# A nanobody at the surface of ArsR

The starting design was a 121-residue nanobody that sat across helices, strands and loops of the regulatory protein ArsR from the Bacillus cereus group, using all three CDRs and part of its framework. Every structure and binding outcome here came from computation rather than experiment.

Target sequence: MKNLEKYRGFADKLEDFADKLKIMAHPDRLRILNLLMEGDSKNGKQIYKELNMAQSTLSQHLTKLRMHQLIYGRRKGVEIYYDINDSLVCKVIGILSEDSSKKKAV

Starting nanobody: QVQLVESGGALVQPGGSLRLSCAASGFTVGDSLMRWYRQAPGKEREWVAGIHPAVGYKSYEDSVKGRFTISRDDARNTVYLQMNSLKPEDTAVYYCAKKYVDESGWSDYYWGQGTQVTVSS

This is the structural model for those sequences.
């Protein structure tokens, strides 16, 4: 019983990690995630302007990122502001976006 | 329940330094997006700095880059804001904020009560 529970828990964790990695494996979605690693929360208008991405394309990526829990929305009036609050996503994007010489690590 | 208690705000002279603390309870600071905001009189609350969960990637508002440093101490469950080269425009109430996701999948913030920083001759 305990070994089966441990094995099942481990397998579920790996499946979740693999799913998130598959969704991150797109240049536009990586650009969105990297942008959200910096600064304040951003709404869709701010994101498409900063990335010069068509609104329909951005909307599709944001939906996919949200559905797979790579980003989370916060309602503020009629706007939705996005952030990353997942440690796996932060670890991956942090590694991919940073040089080895980065000085601001805690 | 989640609590955030800011401390360390004071009156300092221009060019001075100050370290703010945000003592957290009810969650682990390393597992959450943690941010500092500030609100000057008559202005809207503005973002100052953030530290992401896990590896602790840090980001800063442009006007404080190079002067302010966000950090956290996982053992003490505390987030810090080291403020150097303080200017009168840094005068504000500083708030610590913790990101959370509710059961409906929407995110929001828990806020502390704030700590006053005044930079003046």
């Amino acid at each position: 019983m305990k070994n089966l529970e441990k094995y099942r828990g481990f397998a579920d964790k790996l499946e979740d990690f693999a799913d998130k990695l598959k969704i991150m494996a797109h240049p536009d979605r990586l650009r969105i995630l990297n942008l959200l690693m910096e600064g304040d929360s951003k709404n869709g208008k701010q994101i498409y302007k900063e990335l010069n991405m068509a609104q329909s394309t951005l909307s599709q990526h944001l939906t996919k990122l949200r559905m797979h829990q790579l980003i989370y929305g916060r309602r503020k009036g009629v706007e939705i502001y996005y952030d990353i609050n997942d440690s796996l996503v932060c670890k991956v994007i942090g590694i991919l976006s940073e040089d080895s010489s980065k000085k601001k690590a805690v | 329940q989640v609590q955030l208690v800011e401390s360390g705000g004071a009156l300092v002279q221009p060019g001075g330094s100050l370290r703010l603390s945000c003592a957290a309870s009810g969650f682990t600071v390393g597992d959450s997006l943690m941010r500092w905001y500030r609100q000057a009189p008559g202005k809207e609350r503005e973002w100052v700095a953030g530290i992401h969960p896990a590896v602790g990637y840090k980001s800063y508002e442009d006007s404080v880059k190079g002067r302010f440093t966000i950090s956290r101490d996982d053992a003490r469950n505390t987030v810090y804001l080291q403020m150097n080269s303080l200017k009168p425009e840094d005068t504000a109430v500083y708030y610590c904020a913790k990101k959370y996701v509710d059961e409906s999948g929407w995110s929001d913030y828990y806020w502390g009560q704030g700590t006053q920083v005044t930079v003046s001759s």

Numbering is sequential along each chain and follows no antibody scheme. In the middle of the interface, the nanobody's R35 formed salt bridges with target D40 and D83 and hydrogen bonds with target S41 and the G39 backbone. Framework residues Y37 and W47 also met target D40. CDR2 lay against target M37, E38, C90 and K91, while CDR3 followed the target strand from Y72 to R75. Each mutant was made from the best design so far, called the parent.

## The CDR2 tip and the central polar patch

A54G/V55T was predicted to enhance affinity and became the parent. The nanobody's A54 had rested against target S87 and K91, which glycine only grazed, while threonine kept valine's contact with target K91. A more polar neighbour may have suited that lysine, or glycine may have eased the loop, but neither substitution was tested alone.

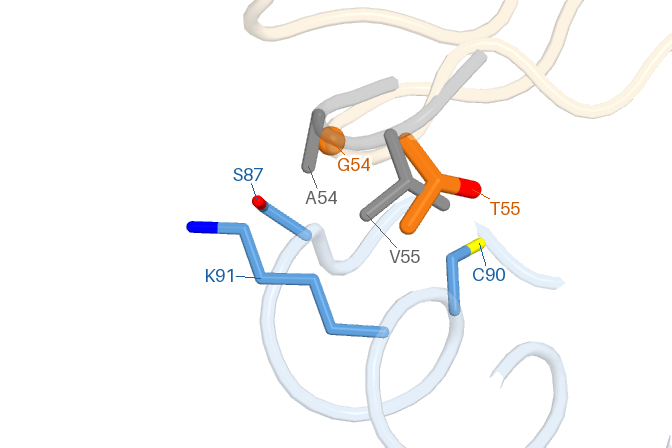
A54G and V55T beside target S87, C90 and K91, with old side chains in gray, new ones in orange and target residues in blue. Dashes in these pictures mark polar contacts in a single prediction; the discussion ignores those that don't recur across predictions.

Next came L33F/V101G, which greatly worsened modelled binding. The nanobody's L33 had lain against target D83 and hydrogen-bonded through its backbone to target N85. Phenylalanine hardly engaged either, and glycine gave up valine's packing against target Y72. The nanobody's R35 also lost its hydrogen bonds to target G39 and S41, and new contacts along CDR3 evidently did not compensate.

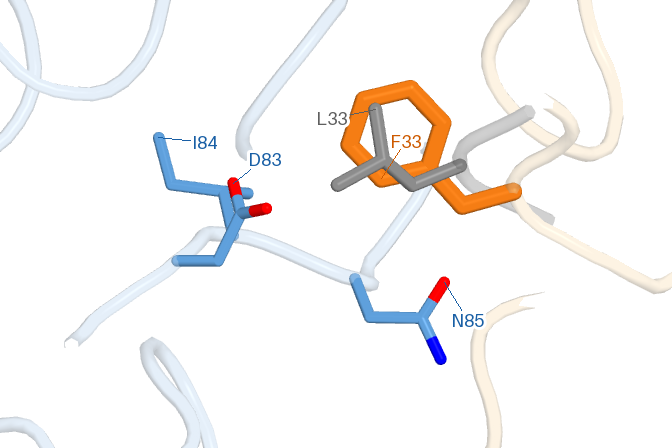
L33F with target D83, I84 and N85.

Relative to the parent, G30S/K58T was expected to bind about the same, and it was not kept. Neither position had a steady contact with the target before or after, which probably explained the indifference.

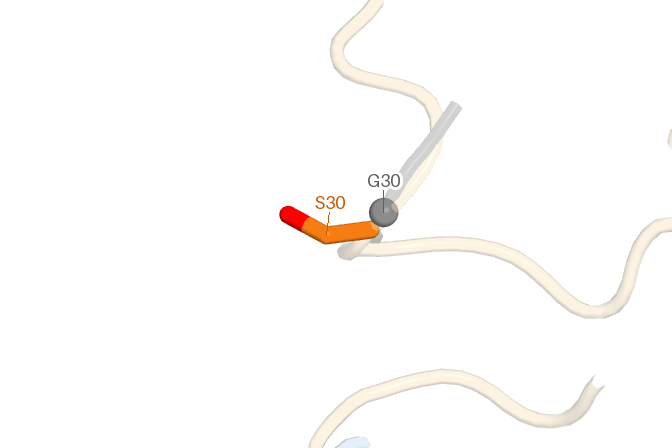
G30S, with no target residue near enough to draw.

Our model estimated that R35Y/K99V diminished binding. Tyrosine merely brushed the target's G39 to S41 loop, and valine touched target N85 but lacked lysine's salt bridge to target D83. Removing both positive charges from this acidic patch was a plausible cause.

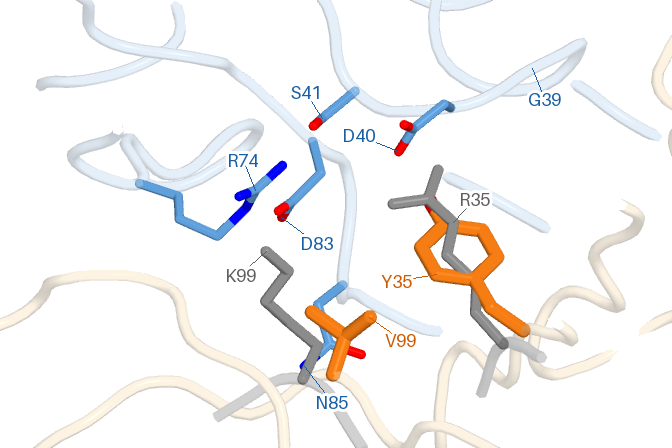
R35Y and K99V among target G39, D40, S41, R74, D83 and N85.

The predicted consequence of S32V/S59I was weaker binding. Isoleucine still leaned on target E38 but had no hydroxyl to hydrogen-bond with the target's G39 backbone, and valine lost serine's faint contact with target N85. The salt bridge from the nanobody's R35 to target D40 also disappeared, suggesting that the disturbance had spread.

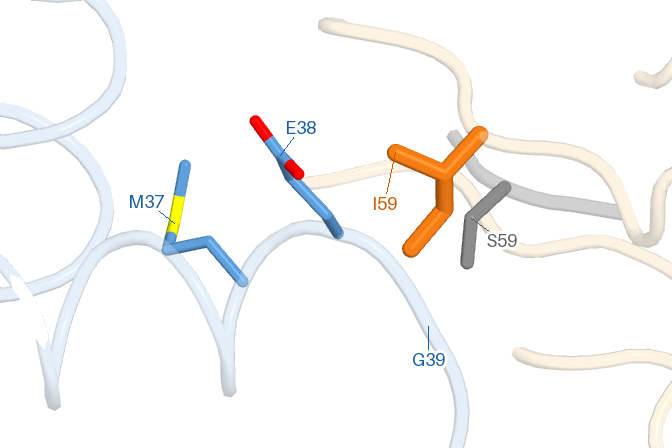
S59I beside target M37, E38 and G39.

D31E/V101P was computed to reduce affinity sharply, and the complex had no reliable pose. In the parent, D31 had only skimmed target N85, while V101 lay against target Y72. Proline restricts the backbone and may have distorted CDR3, though there were no new contacts to confirm this.

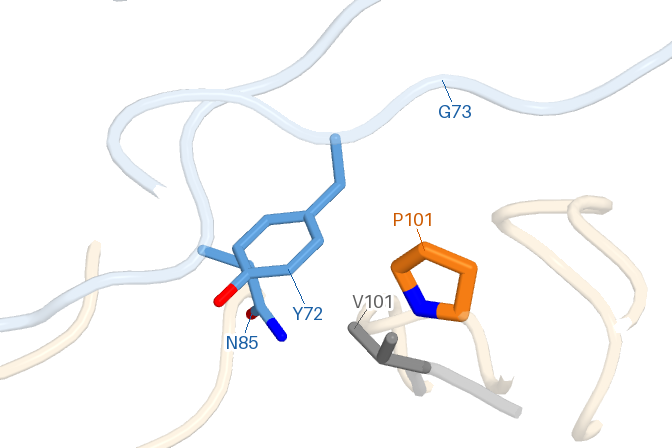
V101P laid onto the parent's pose, near target Y72, G73 and N85.

Then came L33Y/Y109L, which made predicted binding far worse. The nanobody's Y33 kept leucine's contacts and added a hydrogen bond to the target's G39 backbone, and its L109 still met target R74. However, its R35 lost the bonds to target G39 and S41 and lay near the like charge of target R74. As with phenylalanine, a ring at position 33 seemed to dislodge the nanobody's arginine.

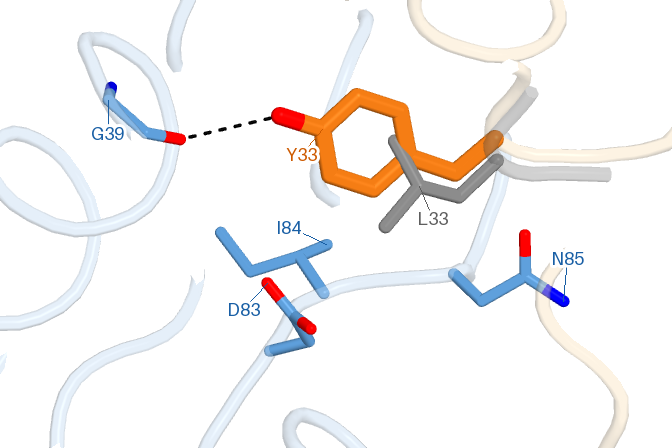
L33Y with target G39, D83, I84 and N85.

## The helical face and the strand edge

Compared with the parent, S32Y/Y57F was predicted to bind worse. Without its hydroxyl, the nanobody's ring at 57 stayed on target M37 but lost both its hydrogen bond and its packing with target E38. Position 32 remained marginal to target N85, so the missing hydroxyl was the more visible explanation, although it was not isolated.

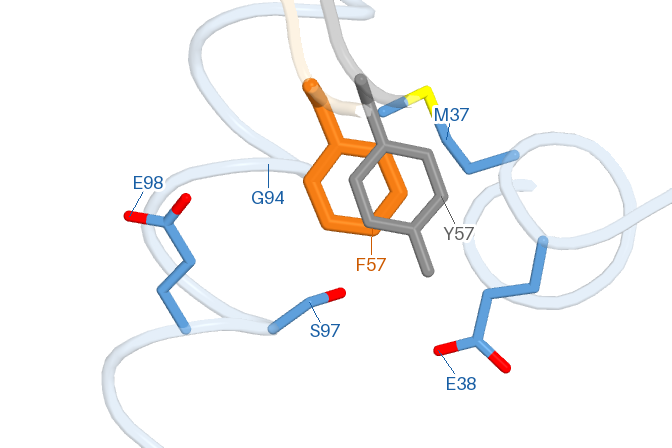
Y57F among target M37, E38, G94, S97 and E98.

The model estimated that R35S/S107R greatly diminished binding, and it found no convincing placement. Serine was presumably too short, as well as uncharged, to replace arginine between target D40 and D83. The nanobody's S107 had bonded to the target's G73 backbone through both main chain and side chain, a close fit that arginine might have crowded.

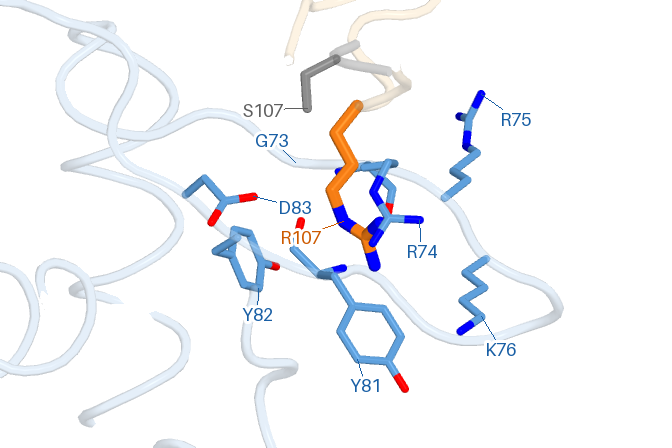
S107R laid onto the parent's pose, near target G73 to K76 and Y81 to D83.

The computed result of H52Y/V101P was much weaker binding. Tyrosine exchanged histidine's hydrogen bond to the target's M37 backbone for bonds to the backbone of target L36 and E38. Proline touched target Y72 and N85, but the nanobody's S107 lost its side-chain bond to target G73, again consistent with a distorted CDR3.

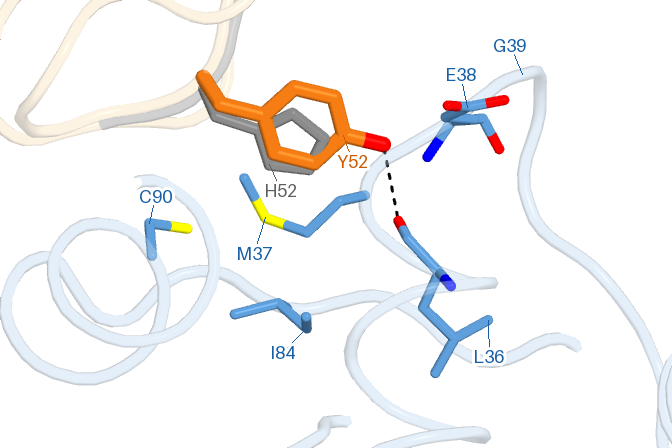
H52Y among target L36, M37, E38, G39, I84 and C90.

H52N/K99Y was predicted to be roughly neutral for affinity, so the parent stayed. Asparagine retained the bond to the target's M37 backbone and the contact with target C90, though it no longer packed against M37. Tyrosine gave up the salt bridge to target D83, removed a positive charge near target R74, and gained packing and a backbone hydrogen bond at target Y72. Gains and losses may have cancelled.

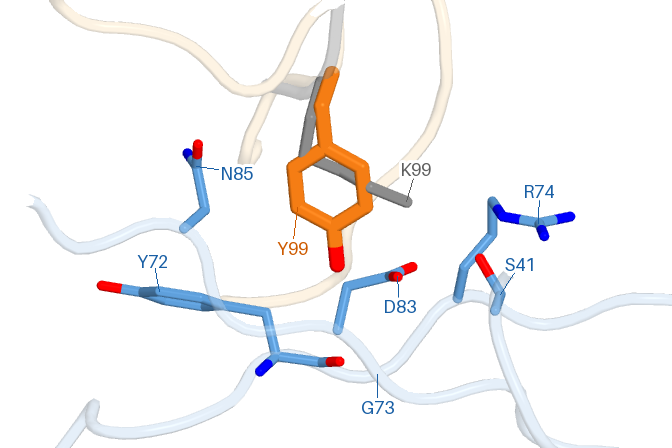
K99Y with target S41, Y72, G73, R74, D83 and N85.

S32R/D108S followed, and it severely worsened modelled binding, leaving no trustworthy pose. The nanobody's S32 and D108 had only grazed target N85 and R74, respectively, so the old contacts explained little. Added net positive charge may have been unwelcome near the target's basic strand.

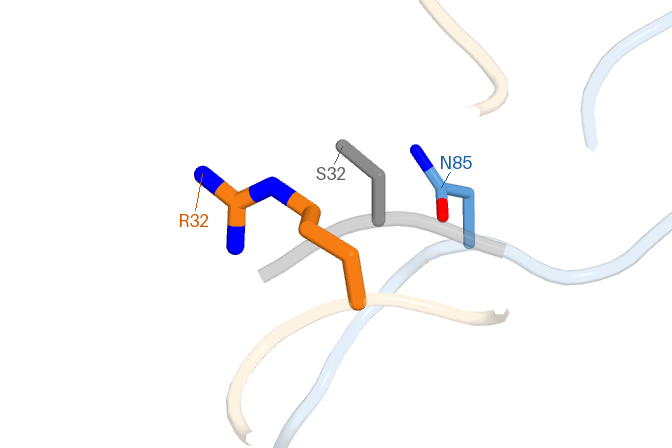
S32R beside target N85.

Relative to the parent, H52F/V101P was expected to bind far worse, and its placement was uncertain. Phenylalanine could not offer histidine's hydrogen bond to the target's M37 backbone. Every mutant with proline at 101 had now fared very poorly, which cast suspicion on it, although it always came with another substitution.

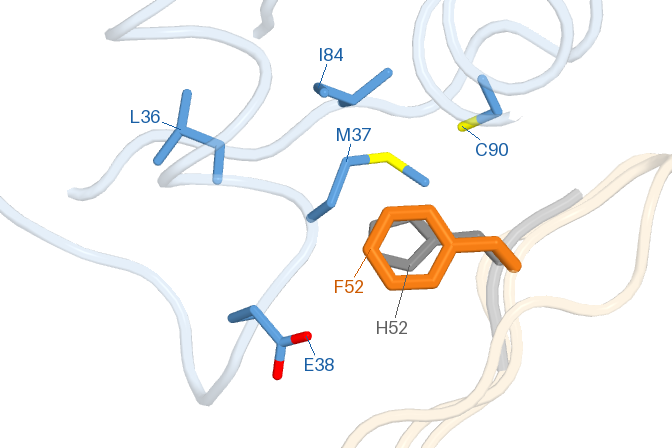
H52F laid onto the parent's pose, near target L36, M37, E38, I84 and C90.

By the model's estimate, G54E/S107T cut binding drastically, and no dependable pose emerged. Glutamate put a long side chain where glycine had skimmed target S87 and K91, while threonine kept a hydroxyl but added a methyl group by target G73. Either might have fitted badly.

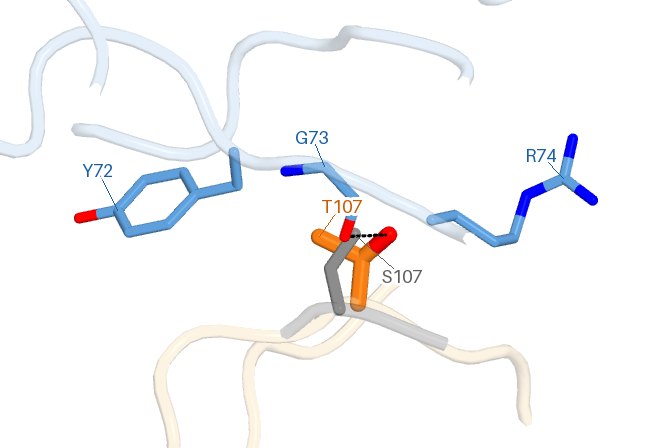
S107T alongside target Y72, G73 and R74.

The expected effect of H52I/Y109F was weakened binding. Isoleucine still lay against target M37 and C90 but lacked the hydrogen bond, and phenylalanine stayed on target R74. The nanobody's L33 lost its hold on target D83 and N85, and its R35 lost the bond to target S41, suggesting a shift in how it sat.

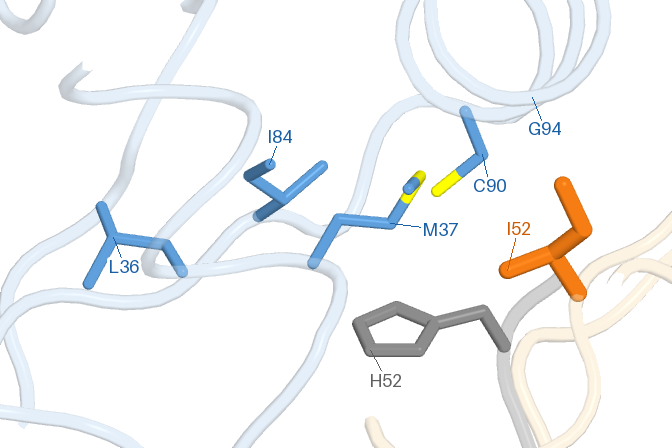
H52I among target L36, M37, I84, C90 and G94.

## Around target D83 and R74

R35N/G54M was computed to be strongly affinity-reducing, with no credible docked arrangement. Asparagine lacked the charge for salt bridges to target D40 and D83, as had the other replacements for this arginine. Methionine also added bulk at the CDR2 tip, which may have contributed.

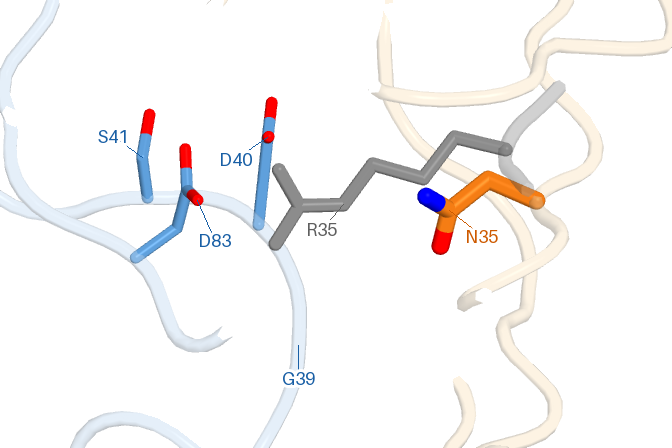
R35N with target G39, D40, S41 and D83.

D108Y/Y109W came next and made predicted binding much worse. The nanobody's position 108 still only brushed target R74, and position 109 still rested on it, so the contacts did not explain the drop. Extra bulk and the loss of a negative charge near that arginine were both possible causes.

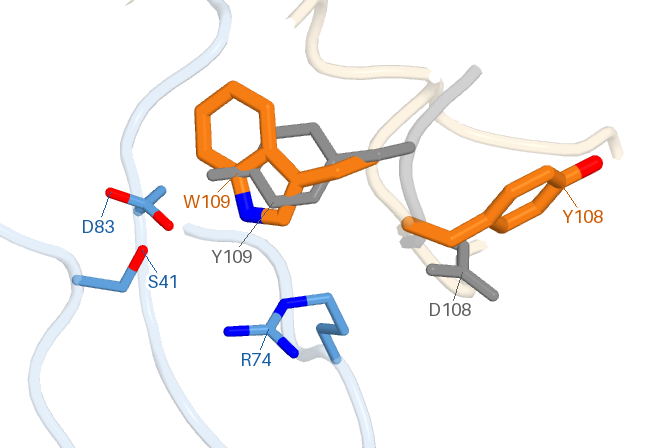
D108Y and Y109W near target S41, R74 and D83.

Compared with the parent, K99W/Y109F was predicted to bind better, and it was carried forward. Tryptophan surrendered the salt bridge to target D83 but lay against target Y72 and N85, with no positive charge to oppose target R74. Phenylalanine maintained the contact with that arginine. In CDR2, Y57 gained target G94 and S97, and S59 moved its hydrogen bond from the target's G39 backbone to that of M37. Aromatic packing and relief of repulsion plausibly helped, though the two substitutions were not separated.

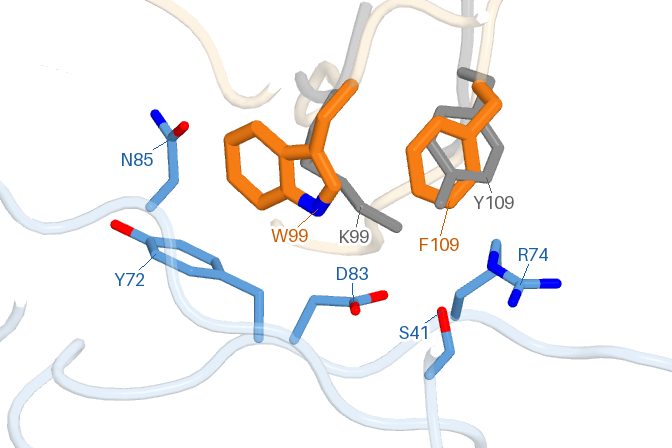
K99W and Y109F among target S41, Y72, R74, D83 and N85.

## The whole interface

The best design carried A54G/V55T/K99W/Y109F. It was predicted to bind far better than the start, with a confidently modelled interface.

Final nanobody: QVQLVESGGALVQPGGSLRLSCAASGFTVGDSLMRWYRQAPGKEREWVAGIHPGTGYKSYEDSVKGRFTISRDDARNTVYLQMNSLKPEDTAVYYCAKWYVDESGWSDFYWGQGTQVTVSS

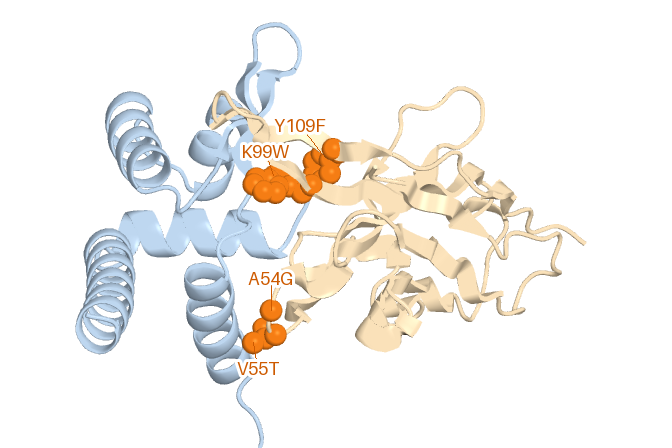
The final complex, with the target in pale blue, the nanobody in pale orange and the side chains that differ from the start as orange spheres.

The predictions favored a binder with arginine at 35 to bridge target D40 and D83, supported by leucine at 33 and framework Y37 and W47. Against the target's helices, they favored a CDR2 with a compact polar residue at 52, glycine and threonine at 54 and 55, and hydroxyl-bearing Y57 and S59. Along the target's strand, the preferred CDR3 had V101 and W106 for packing, a small serine at 107 bonded to target G73, and tryptophan at 99 paired with phenylalanine at 109 to meet target Y72 and R74.

The predictions argued against replacing the binder's R35, putting a ring at 33 or 52, introducing proline at 101, placing long side chains at 54, enlarging S107 or removing the acid at 108. Because every substitution came in a pair, each of these single-position preferences remained an inference.